# Nanobody design against a phage portal protein

The target is a phage portal protein, possibly a single domain of it: MIQVYEYNHQNELVRPIEVFERDEEGNYVIPDQCTTIAPPNNPSFYKAAFDVEKQQWYESATQEYIDSLKPAPLPLSDIELLKKQNALLSKQLTQLLAMQTGGTLE

Starting nanobody, numbered sequentially along the chain: QVQLVESGGGLVQAGGSLRLSCAASRSVFSINYMGWYRQAPGKQRELVADILRDGTTRYADSVKGRFTIARDNAKNTAYLQMNSLKPEDTAVYYCNALVYDKGQEFLWGQGTQVTVSS

All structures and outcomes here are computational predictions, not experimental measurements.

## Round 1: K102P and G103V

In the binder's CDR3, Lys102 only grazes target Tyr46, and Gly103 makes little contact with the target's Ser44–Tyr46 loop. With both mutations, predicted affinity rises sharply, and this design becomes the parent. Pro102 now rests against Tyr46 and helical Leu69, and Val103 covers Ser44, Phe45 and Tyr46, while binder Glu105 stops packing against target Asn41. Added nonpolar contact and a stiffer loop probably help, though the round cannot divide the credit.

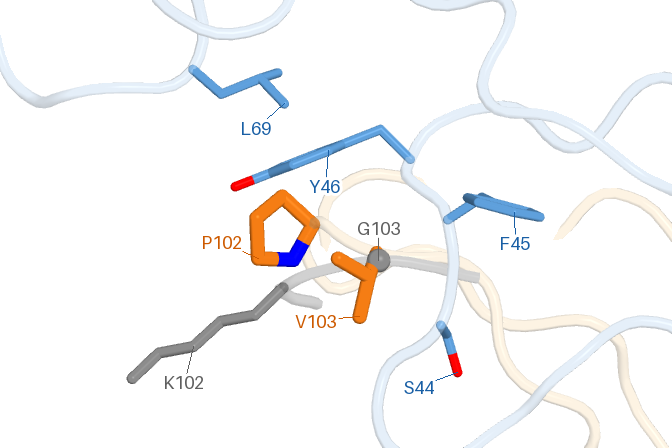
K102P and G103V beside target Ser44, Phe45, Tyr46 and Leu69, with old side chains in gray, new ones in orange and target residues in blue. In every panel, a dashed line is a polar contact in that particular model; the description keeps to bonds found in a majority of the models.

## Round 2: V103G and Q104E

Val103 reverts to glycine, and Gln104, which hydrogen-bonds to target Ser44, Phe45 and Ala48, becomes glutamate. The pair is predicted to bind much worse, with no reliable pose. Glycine removes the valine's packing surface and glutamate cannot donate a side-chain hydrogen bond, so either could be responsible.

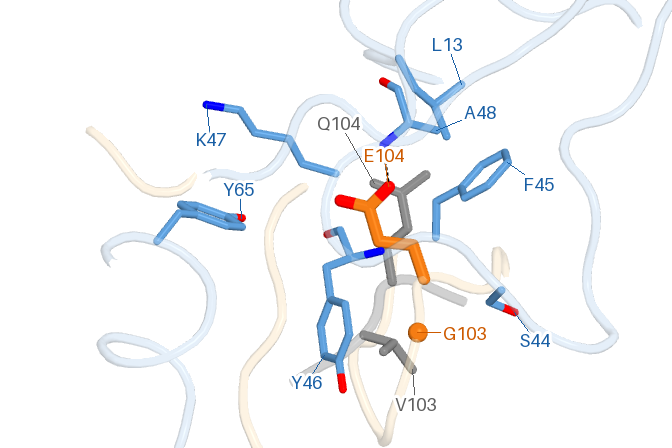
V103G and Q104E with target Leu13, Ser44 through Ala48, and Tyr65.

## Round 3: L98F and F106P

In CDR3, Leu98 contacts target Leu13, and Phe106 lies against Tyr5, Leu13 and Pro16. Computed binding goes down steeply, and the binder cannot be placed with confidence. Phenylalanine may crowd position 98, while proline removes an aromatic ring and may distort the backbone.

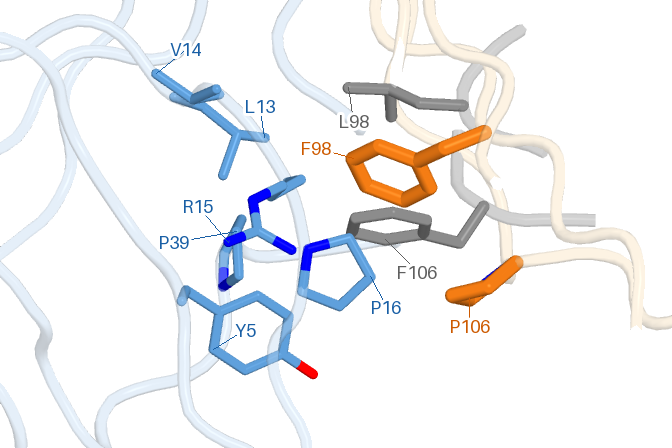
L98F and F106P near target Tyr5, Leu13 through Pro16, and Pro39.

## Round 4: N96V

Asn96, at the base of CDR3, only brushes target Pro16. Valine here is predicted to be very harmful. It makes no steady target contact, and binder Arg58 trades its packing on target Arg15 for a salt bridge with Glu18. So marginal a contact hardly explains the loss; Asn96 may help support the binding conformation.

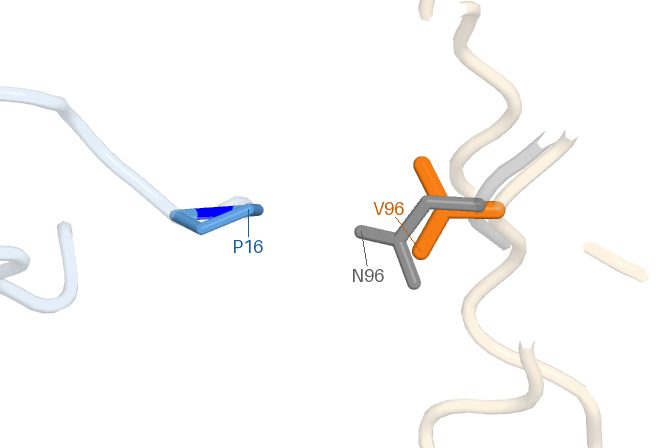
N96V beside target Pro16.

## Round 5: R58I

CDR2's Arg58 leans on target Arg15, despite their like charges, and hydrogen-bonds to the Pro16 backbone. With isoleucine, predicted affinity decreases. Ile58 still touches Arg15 but cannot form the hydrogen bond, which may be worth more than relief from charge repulsion.

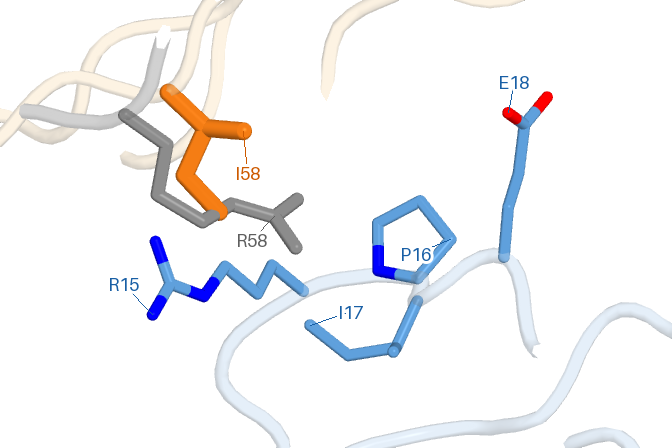
R58I along target Arg15, Pro16, Ile17 and Glu18.

## Round 6: Y33P and F106M

CDR1's Tyr33 sits on target Arg15 and Pro16, and Phe106 shares Pro16 while also reaching Tyr5 and Leu13. Predicted affinity falls far below the parent's, and no dependable pose emerges. Aromatic rings often stack well on proline and arginine, so losing both is a plausible cause, as is backbone strain from Pro33.

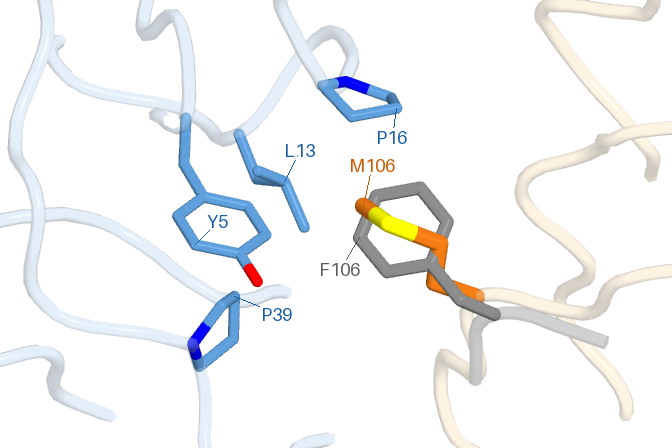
F106M among target Tyr5, Leu13, Pro16 and Pro39.

## Round 7: F29L

Phe29 in CDR1 packs against Leu69 on the target's helix. Leucine is predicted to bind better, and this design becomes the parent. Leu29 keeps the same partner, so the contacts do not explain the gain; a smaller aliphatic side chain may simply fit more comfortably.

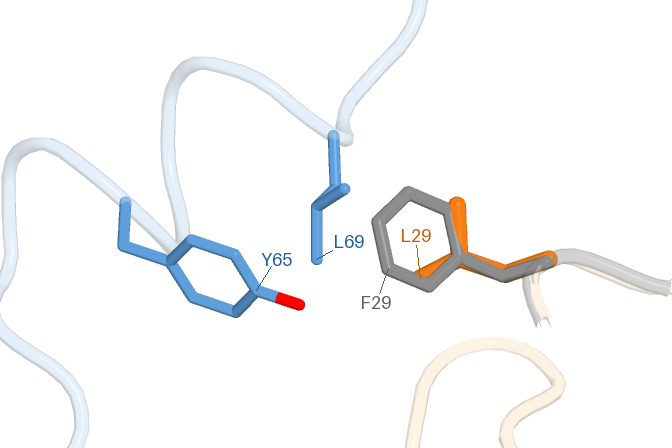
F29L next to target Tyr65 and Leu69.

## Round 8: D50I and Y100F

Asp50 in CDR2 lightly touches target Arg15, and Tyr100 in CDR3 skims Tyr46. Together the mutations bring a large decrease in predicted affinity and leave the pose uncertain. Removing a negative charge near Arg15 may be costly, but the lost tyrosine hydroxyl could also matter.

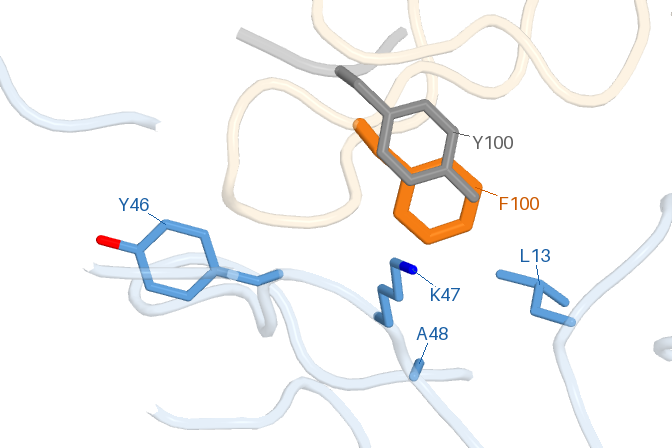
Y100F laid onto the parent's pose, with target Leu13, Tyr46, Lys47 and Ala48.

## Round 9: V103G

This time Val103 alone is changed, removing the side chain that covers target Ser44, Phe45 and Tyr46. Computed binding drops sharply. Gly103 scarcely reaches Ser44 and Phe45, and binder Pro102 loses target Leu69; a new salt bridge from binder Arg45 to target Glu18 does not compensate. Valine therefore matters in its own right, probably both for packing and for steadying the loop.

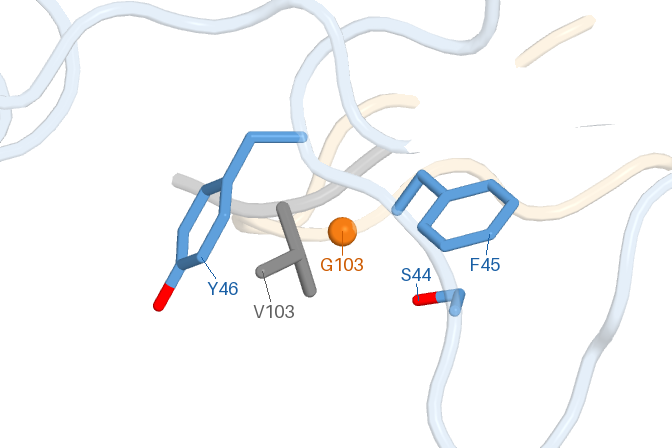
V103G against target Ser44, Phe45 and Tyr46.

## Round 10: P102L

Pro102 contacts both target Tyr46 and Leu69. The leucine variant is predicted to bind much worse. Although larger, Leu102 only grazes those residues, and binder Gln104 loses its hydrogen bond to Ser44 and its packing on Ala48. This suggests that proline shapes the loop in a way that hydrophobicity alone cannot.

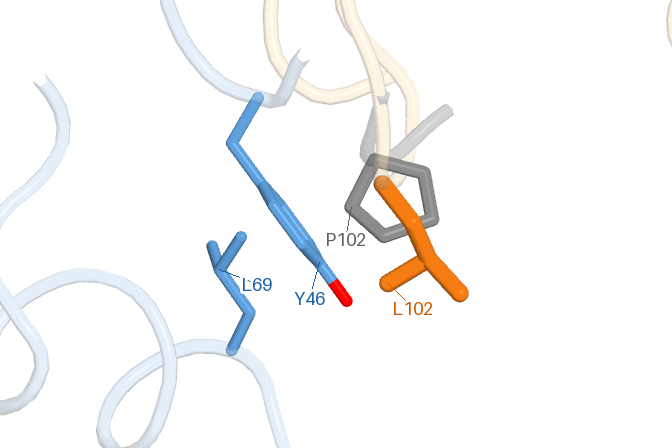
P102L near target Tyr46 and Leu69.

## Round 11: Y33L and V103M

These mutations replace Tyr33, on target Arg15 and Pro16, and Val103, on the Ser44–Tyr46 loop. Predicted affinity decreases greatly, and the model finds no convincing pose. Leucine lacks a flat ring and methionine is longer and more flexible than valine; either might spoil the fit.

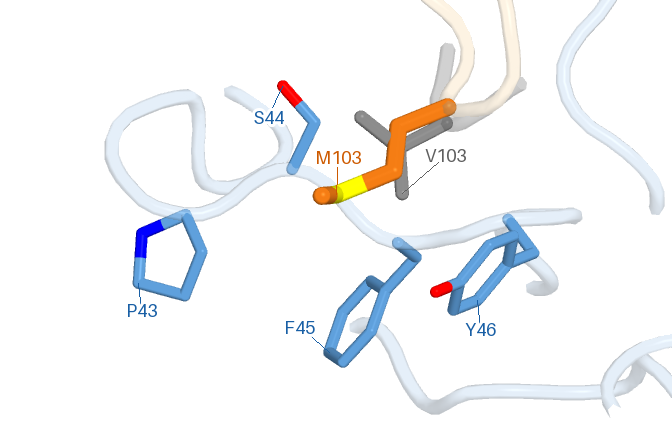
V103M beside target Pro43, Ser44, Phe45 and Tyr46.

## Round 12: E105Y

Glu105 in CDR3 makes only a glancing contact with target Ser44. Tyrosine is predicted to be harmless, with no clear gain, so the parent stays. Tyr105 merely brushes Asn41 and Ser44, consistent with a position at the edge of the interface.

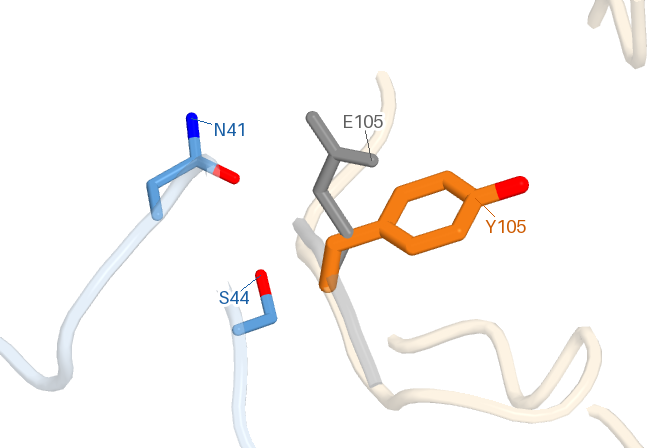
E105Y near target Asn41 and Ser44.

## Round 13: Q104L

Gln104 bonds through its backbone to target Ser44 and Phe45, packs against Lys47 and Ala48, and hydrogen-bonds through its side chain to the Ala48 backbone. With leucine, predicted affinity falls steeply and the pose becomes unreliable. Leucine has similar bulk but no amide, so the side-chain hydrogen bond probably helps anchor CDR3.

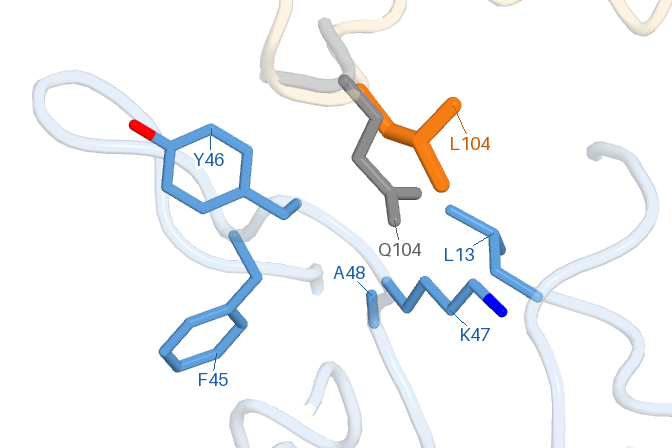
Q104L with target Leu13 and Phe45 through Ala48.

## Round 14: L52I and Y100W

CDR2's Leu52 lies on target Val14 and Arg15, while Tyr100 has little contact with Tyr46. Computed binding goes down. Ile52 keeps the same partners, and Trp100 gains a hydrogen bond to the Tyr46 backbone and packing on Lys47. However, binder Leu29 loses Leu69, and Gln104 loses its Ser44 bond and Ala48 packing. The bulky tryptophan may displace these contacts, though neither mutation is tested alone.

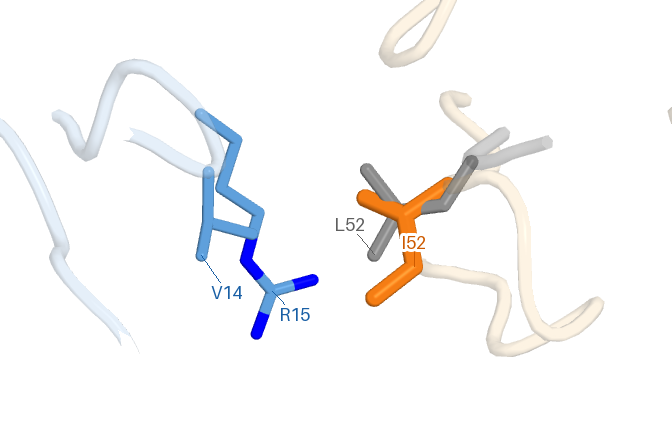
L52I against target Val14 and Arg15.

## Round 15: L98S and F106I

Leu98 and Phe106 both meet target Leu13, with Phe106 also covering Tyr5 and Pro16. The combination is predicted to be very harmful and yields no trustworthy pose. Both replacements are smaller and serine is polar, which probably leaves this hydrophobic patch poorly covered.

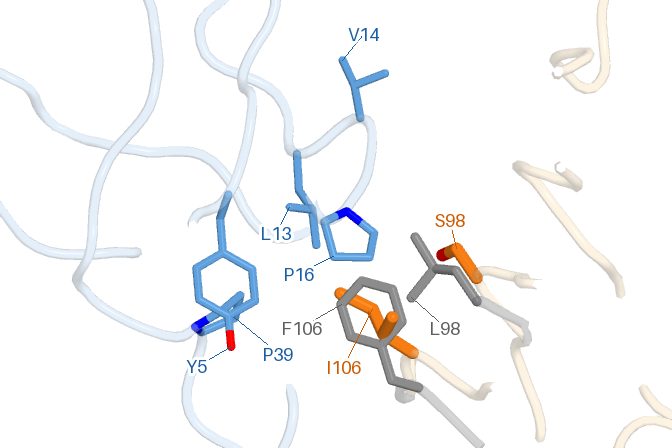
L98S and F106I near target Tyr5, Leu13, Val14, Pro16 and Pro39.

## Round 16: R58I

The round 5 mutation returns in the Leu29 parent, where Arg58 still contacts target Arg15 and bonds to the Pro16 backbone. Predicted affinity again decreases. Ile58 keeps the Arg15 packing and binder Asp50 gains a salt bridge to Arg15, but this apparently does not make up for the missing hydrogen bond.

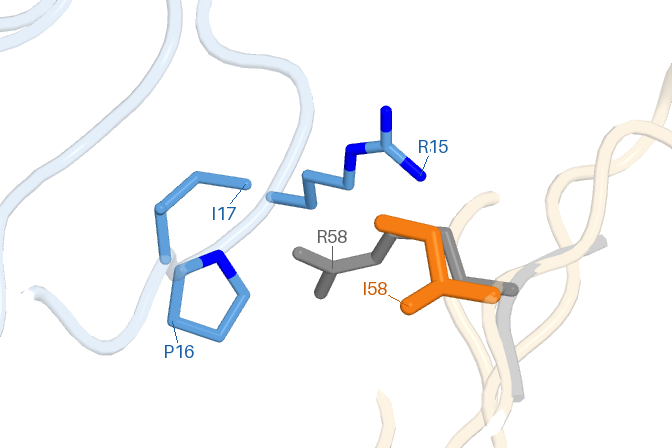
R58I beside target Arg15, Pro16 and Ile17.

## Round 17: V103S

Val103, packed on target Ser44, Phe45 and Tyr46, becomes a small polar residue. The result is a large fall in predicted affinity. Ser103 hydrogen-bonds to Ser44 and still touches Tyr46, but no longer packs on Phe45. As with glycine, the likely cost is the loss of valine's branched nonpolar surface.

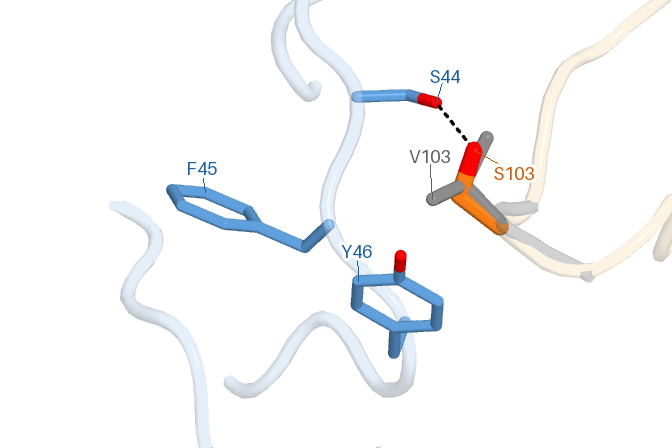
V103S with target Ser44, Phe45 and Tyr46.

## Final design

The best design comes from round 7 and carries F29L, K102P and G103V. It is predicted to bind far better than the starting nanobody, with moderate confidence in the modelled interface.

Final sequence: QVQLVESGGGLVQAGGSLRLSCAASRSVLSINYMGWYRQAPGKQRELVADILRDGTTRYADSVKGRFTIARDNAKNTAYLQMNSLKPEDTAVYYCNALVYDPVQEFLWGQGTQVTVSS

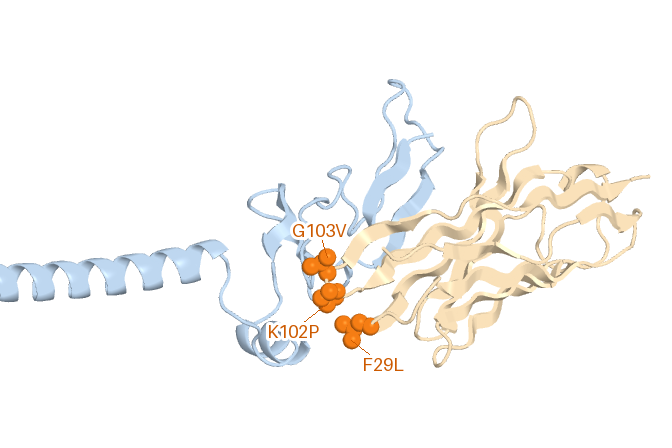
The final complex, with the target in pale blue, the binder in pale orange and the side chains that differ from the start as orange spheres.

## What this target wants

Along the target's Ser44–Ala48 stretch, the predictions favor a CDR3 with proline at 102, compact nonpolar valine at 103, and glutamine at 104 to bond with the target backbone. Single replacements at each position sharply lower predicted affinity. Against target Leu69, leucine is favored over phenylalanine at binder position 29.

Around target Tyr5 and Leu13–Pro16, the favored designs keep aromatic Tyr33 and Phe106 and aliphatic Leu52 and Leu98, although these are only changed in pairs, so their individual importance is uncertain. Arg58, with its hydrogen bond to the target backbone, is preferred to isoleucine even beside target Arg15. Position 105 tolerates either glutamate or tyrosine.

The predictions argue against shrinking position 103, replacing Pro102 with leucine, or putting nonpolar side chains in place of Arg58, Asn96 or Gln104. A light contact does not guarantee that a residue is dispensable, and new hydrogen bonds or salt bridges do not raise predicted affinity here when established contacts are lost along the way.